Side-chain changes in a minibinder against MraZ

The starting design is a 63-residue minibinder that lays two helices against a helix and nearby loop and strand residues of MraZ, a transcriptional regulator from a Chloroflexota bacterium. All structures and outcomes here come from computational prediction of the interface, not from measurement.

Target: MFTGEYEHRVDPQGRVAMPARFREAFKGGVVLNKGYDPCIVAFPPSAWQEFSRGVAALSMNLARARRLRRITFGGAFEQELDRQGRVLLPQALRRYAAVEEQVVIVGAGEYLEVWDALRWQEELARIEETASRMAESVEERKE

Starting design: MNKEKLKELAEENKPLLKRVVRESGGKPSERLTRIIRSLYTRKYKSSPPITKEDIAIVFSLIQ

On the binder's first helix, L16 and V20 rest on target L118, while R19 and R22 pair with target E100. On its second, I35 lies against target L118, Q121 and E122, R31 and R34 form salt bridges with target E122 and E129, and R42 hydrogen-bonds to target Q121. Every change is made in the binder, on the running best, which at first is this design.

Q: Binder E23 pairs with target R119 but sits near the like-charged E100, and binder L39 grazes target Q121. Does E23N with L39I bring about stronger predicted binding than that of the running best?

A: No, predicted binding weakens, and the variant has no reliable placement. Losing the salt bridge may outweigh any relief from repulsion, though L39I could also be responsible.

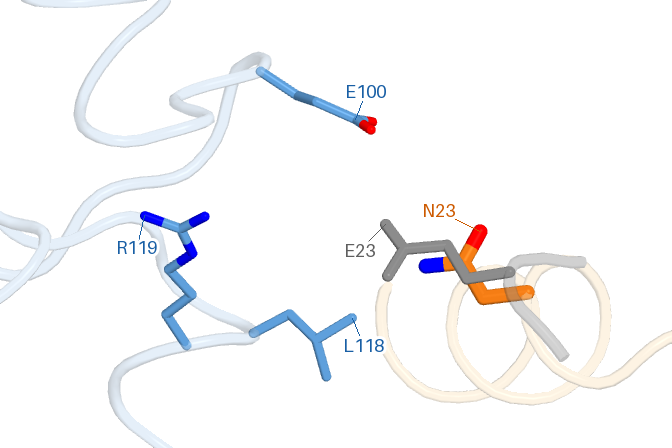
E23N beside target E100, L118 and R119, with the old side chain gray, the new one orange and the target's residues blue. Here and below, any dashes link polar atoms that lie close in one sampled model; the discussion ignores those that don't recur across predictions.

Q: Binder R19 bridges to target E100 and D116, hydrogen-bonds to the A98 backbone and leans on L118, close to the positive R119. How is the computed favourability of binding affected by R19E, together with L39V beside target Q121?

A: It goes down sharply, and no trustworthy arrangement emerges. A carboxylate facing two acidic residues is the likely problem, although the changes are not separated.

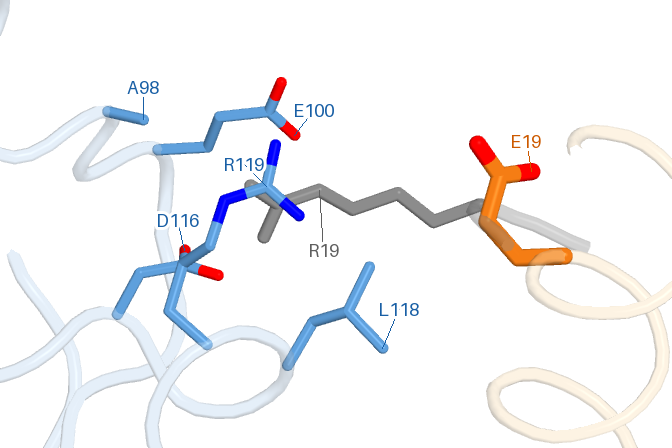
R19E with target A98, E100, D116, L118 and R119.

Q: Binder R19 holds that acidic patch, while S47, in a binder loop, makes no lasting contact. Does the variant with R19K and S47R gain or lose predicted affinity?

A: It gains predicted affinity and becomes the running best. K19 keeps the arginine's favourable contacts without crowding target R119, and R47 only brushes target S132. Lysine's more compact charged group probably reduces repulsion.

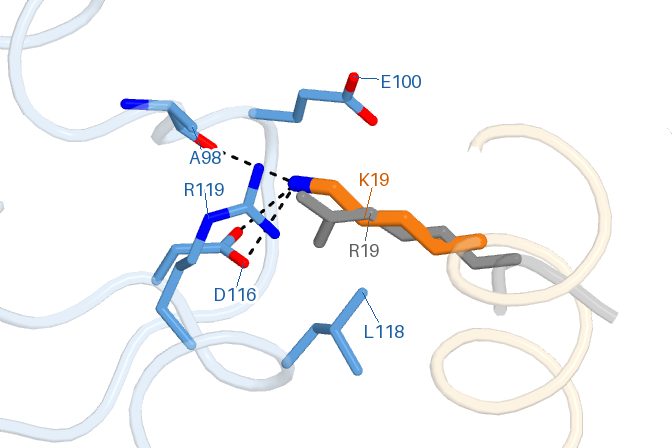
R19K with target A98, E100, D116, L118 and R119.

Q: Binder E23 pairs with target R119, and binder L39 now rests on target Q121. Is the modelled effect of E23K with L39E on affinity enhancing, neutral or detrimental?

A: Detrimental. The binder sits differently, with E39 bridging to target R119 and R126, and K23 skimming target Q102 and L118. The rearranged charges may draw it into a poorer position despite the new salt bridges.

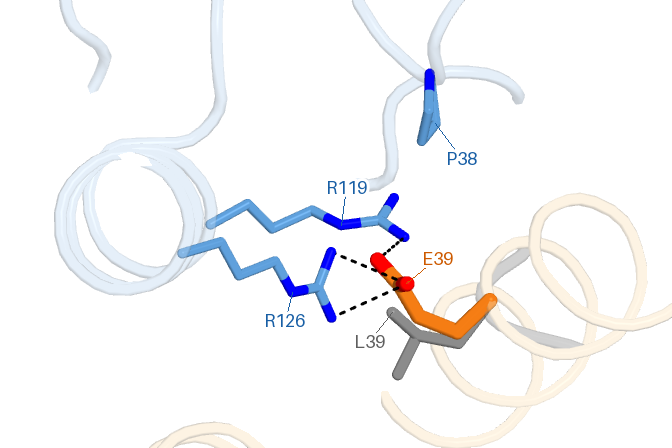
L39E with target P38, R119 and R126, the old binder laid onto the new pose.

Q: Binder K19 pairs with target E100 and D116, and binder I35 lies on target L118, Q121 and E122. Would swapping the running best for the variant with K19R and I35V improve our hit?

A: No, it is a predicted setback, with no dependable placement. Arginine may bring back the repulsion from target R119, while valine offers less nonpolar surface.

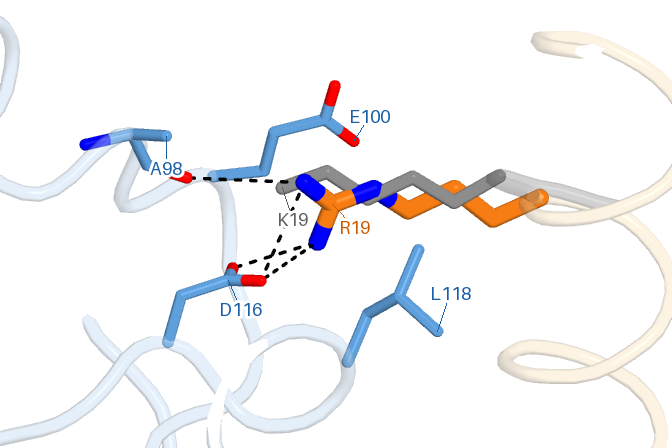
K19R with target A98, E100, D116 and L118.

Q: Binder R42 hydrogen-bonds to target Q121, lies along L124 and pairs with E128. If the running best acquires R42N, which way would predicted binding move?

A: Downward, most likely. N42 makes no lasting contact, presumably because it is too short. Binder S38 also shifts its hydrogen bond from target E128 to Q121, and binder L16 loses its packing on Q121.

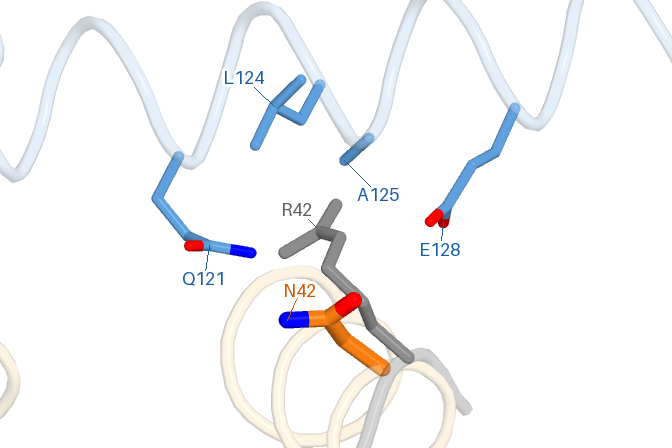
R42N with target Q121, L124, A125 and E128.

Q: Binder K19 engages target A98, E100, D116 and L118, whereas binder R47 just reaches target S132. Does K19V with R47N bring about stronger predicted binding?

A: No, predicted binding weakens greatly, and the binder's position is uncertain. Valine can replace neither lysine's salt bridges nor its hydrogen bond, which probably matters more than the loop change.

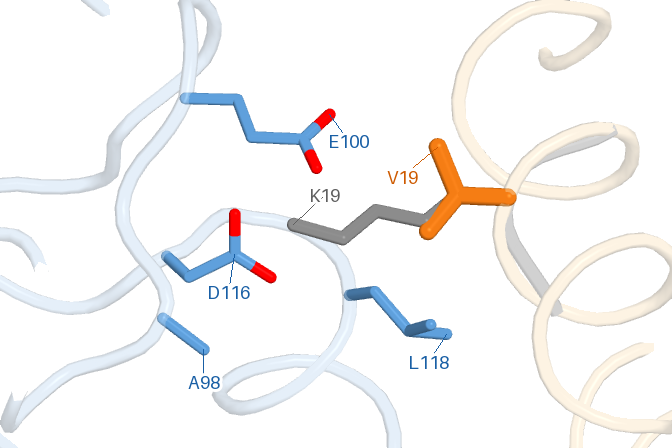
K19V with target A98, E100, D116 and L118, the variant laid onto the earlier design's pose.

Q: Binder P15 rests against target Q102, and binder L16 against target A117, L118 and Q121. How do P15S and L16I affect the computed favourability of binding?

A: It goes up greatly, and both changes join the running best. S15 hydrogen-bonds to target Q102, while I16 keeps leucine's partners. The new hydroxyl and a better-fitting branched side chain may both contribute.

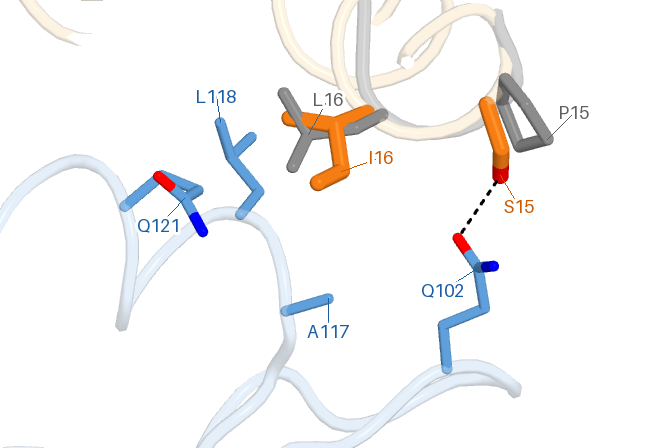
L16I and P15S with target Q102, A117, L118 and Q121.

Q: Binder R42 spans target Q121, L124 and E128. Does the R42K variant gain or lose predicted affinity compared with the running best?

A: It loses predicted affinity. K42 leaves those partners for a salt bridge with target E5. Target Q121 gains a hydrogen bond from binder S38 but loses its packing with binder I16. Charge alone seems insufficient here: arginine's reach and broad guanidinium group probably let it serve several neighbours at once.

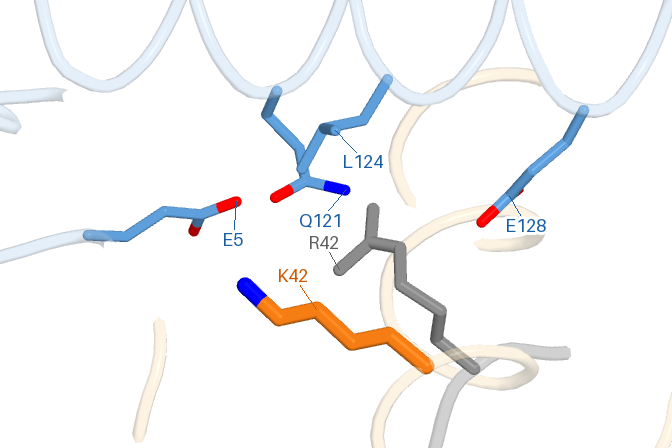
R42K with target E5, Q121, L124 and E128.

Q: Binder V20 sits against target L118. Is the modelled effect of V20L on affinity enhancing, neutral or detrimental?

A: Enhancing, so L20 is carried forward. It still meets target L118, perhaps filling the space more fully. Binder R34 also escapes the like charge of target R126, which may help, although binder I35 loses its packing on target L118 and E122.

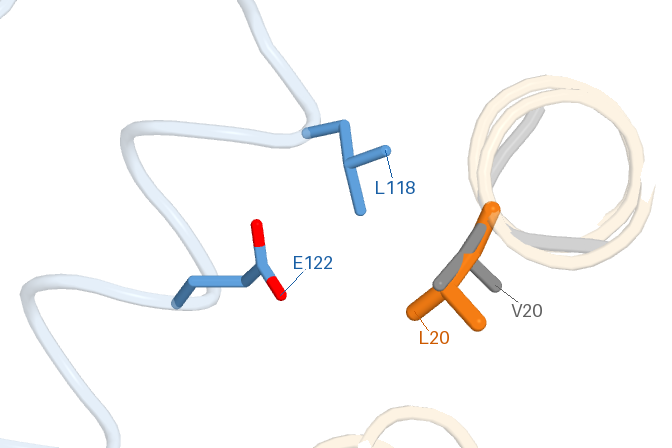
V20L with target L118 and E122.

Q: Binder I16 nestles against target A117, L118 and Q121. Would swapping the running best for the I16L variant improve our hit?

A: No, a setback is predicted. L16 retains only target L118. The two side chains are the same size, so isoleucine's shape appears to matter. Leucine does reach A117 and Q121 in the starting design, suggesting that the fit also depends on its neighbours.

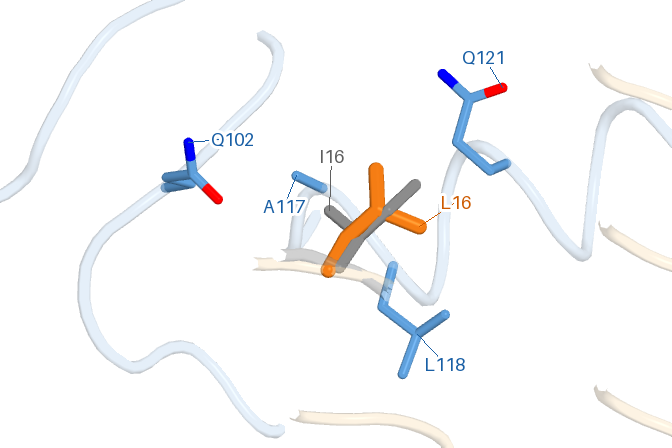
I16L with target Q102, A117, L118 and Q121.

Q: Binder L20 presses on target L118. Supposing the running best acquires L20G, which way would predicted binding move?

A: Steeply downward, most likely. G20 hardly reaches L118. Binder R31 and I35 settle onto target E122, while packing is lost between binder R34 and target E129, and between I35 and target Q121. Glycine probably leaves a hydrophobic gap and may loosen the helix.

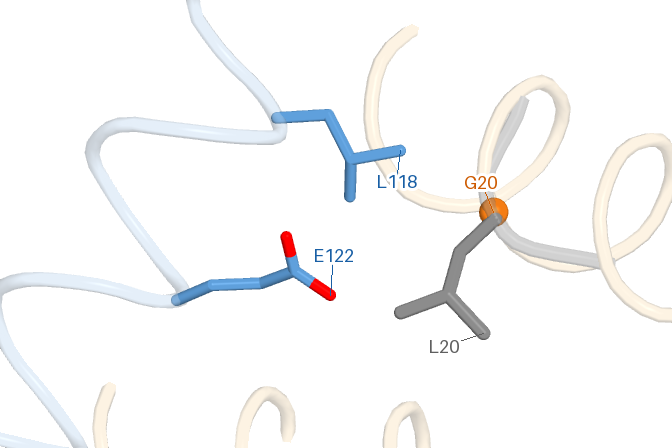
L20G with target L118 and E122.

Q: Binder R31 pairs with target E122 near R119, and binder R34 lies across target A125 and E129, bridging to the latter. Does R31I with R34K bring about stronger predicted binding?

A: No, predicted binding is far weaker. I31 only grazes E122, and K34 keeps the E129 bridge without the packing. Binder I35 regains contact with target E122, but binder E23 now lies near that same acid. Lost pairing, lost packing and new repulsion may all contribute.

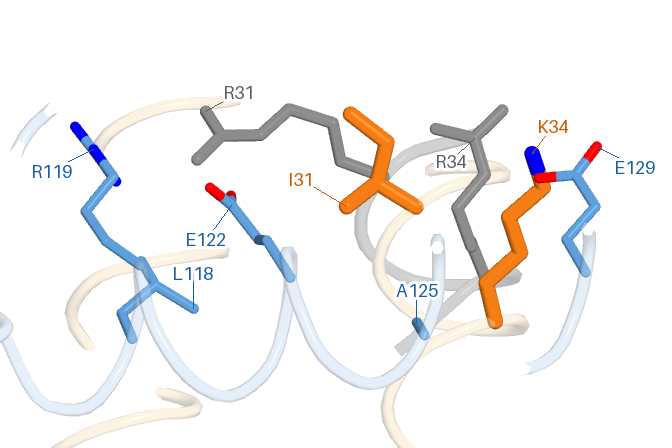
R34K and R31I with target R119, E122, A125 and E129.

Q: Binder L20 contacts target L118, while binder S38 sits on target A125 and hydrogen-bonds to E128. How do L20M and S38L affect the computed favourability of binding?

A: It falls a long way, leaving no reliable structure to inspect. Leucine lacks serine's hydroxyl and may be too bulky beside A125, but a cost from methionine cannot be excluded.

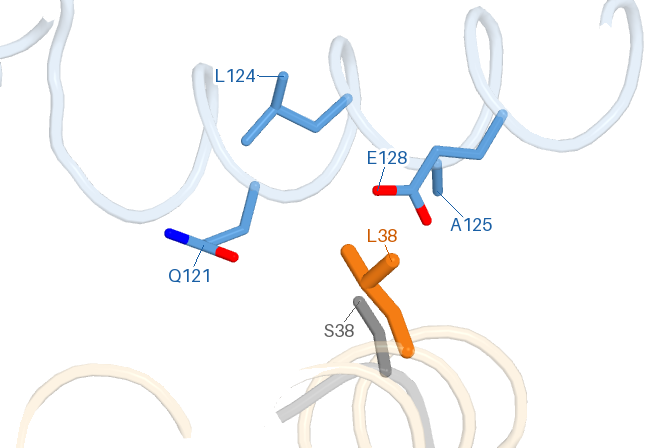
S38L with target Q121, L124, A125 and E128.

Q: Binder K19 contacts target A98, E100, D116 and L118. Does the variant with K19R alone gain or lose predicted affinity?

A: It loses predicted affinity. R19 keeps all those contacts but again comes close to target R119. This isolated change supports the inference that lysine satisfies the acidic patch with less repulsion.

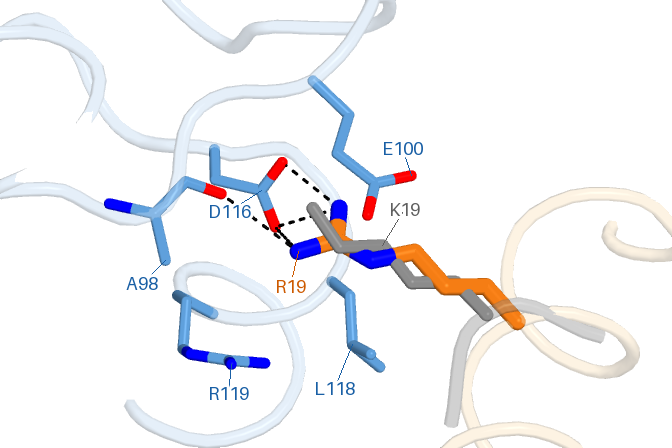
K19R with target A98, E100, D116, L118 and R119.

Q: Binder S38 meets target A125 and E128, and binder L39 leans on target Q121. Is the modelled effect of S38K with L39W on affinity enhancing, neutral or detrimental?

A: Strongly detrimental, and the binder cannot be placed with confidence. Two larger side chains may wedge the helices apart, even though lysine could in principle pair with E128.

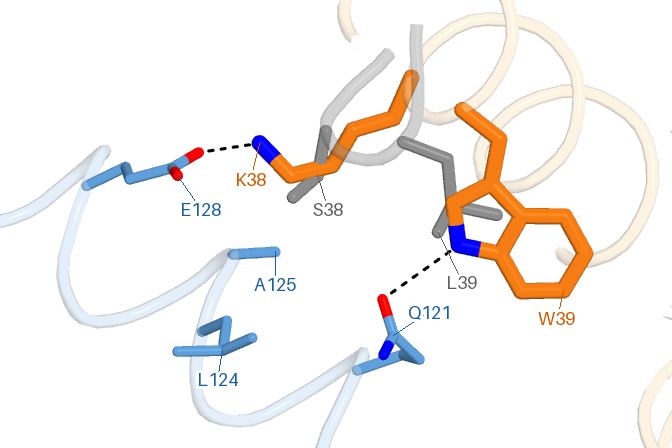
S38K and L39W with target Q121, L124, A125 and E128.

Q: Binder R31 and R34 form salt bridges with target E122 and E129, respectively. Would adopting the variant with R31H and R34Y improve our hit?

A: No, it is a large predicted setback, with no dependable arrangement. Mostly neutral histidine and uncharged tyrosine are probably poor substitutes for flexible, positive side chains facing glutamates.

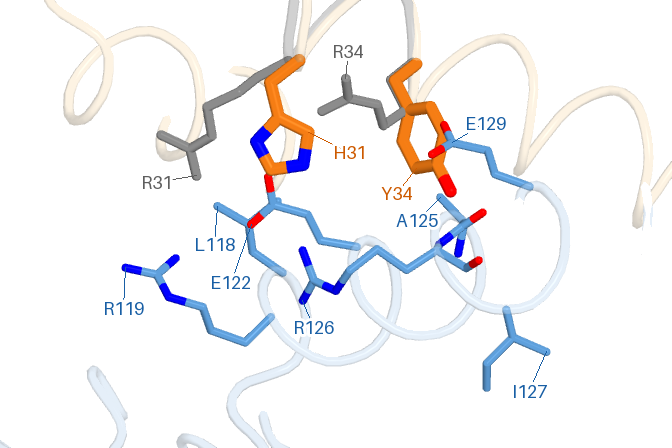
R31H and R34Y with target R119, E122, A125, R126 and E129, the variant laid onto the earlier design's pose.

The best design overall carries P15S, L16I, R19K, V20L and S47R. Its interface is confidently modelled, and it is predicted to bind far better than the start.

Final design: MNKEKLKELAEENKSILKKLVRESGGKPSERLTRIIRSLYTRKYKSRPPITKEDIAIVFSLIQ

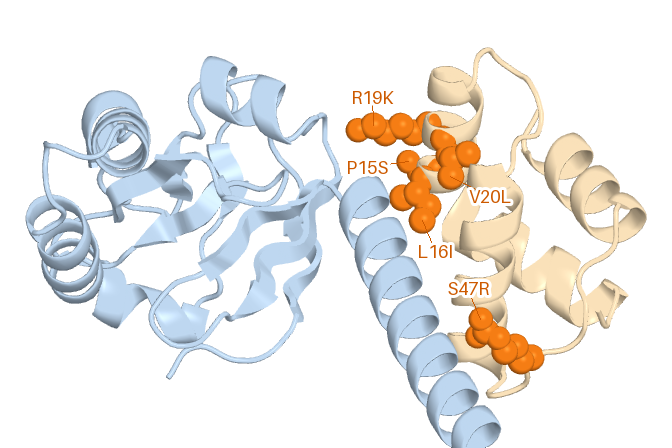
The final complex, with the target pale blue, the binder pale orange and side chains that differ from the start as orange spheres.

The predictions favour a hydrophobic centre around target L118, supplied by isoleucine at binder position 16 and leucine at 20. Beside it, lysine at 19 suits target E100 and D116, with binder R22 also pairing with E100 and binder E23 with target R119. Serine at 15 adds a hydrogen bond to target Q102, though neither its contribution nor that of binder R47 is isolated.

On the binder's second helix, they favour arginines at 31, 34 and 42, facing target E122, E129 and E128, a small polar residue at 38, and aliphatic side chains at 35 and 39 against target Q121. They argue against glycine at 20, arginine at 19 and shorter side chains at 42. Paired changes also suggest avoiding an acidic or uncharged residue at 19, loss of the acid at 23, bulk at 38 and 39, and replacement of the arginines at 31 and 34.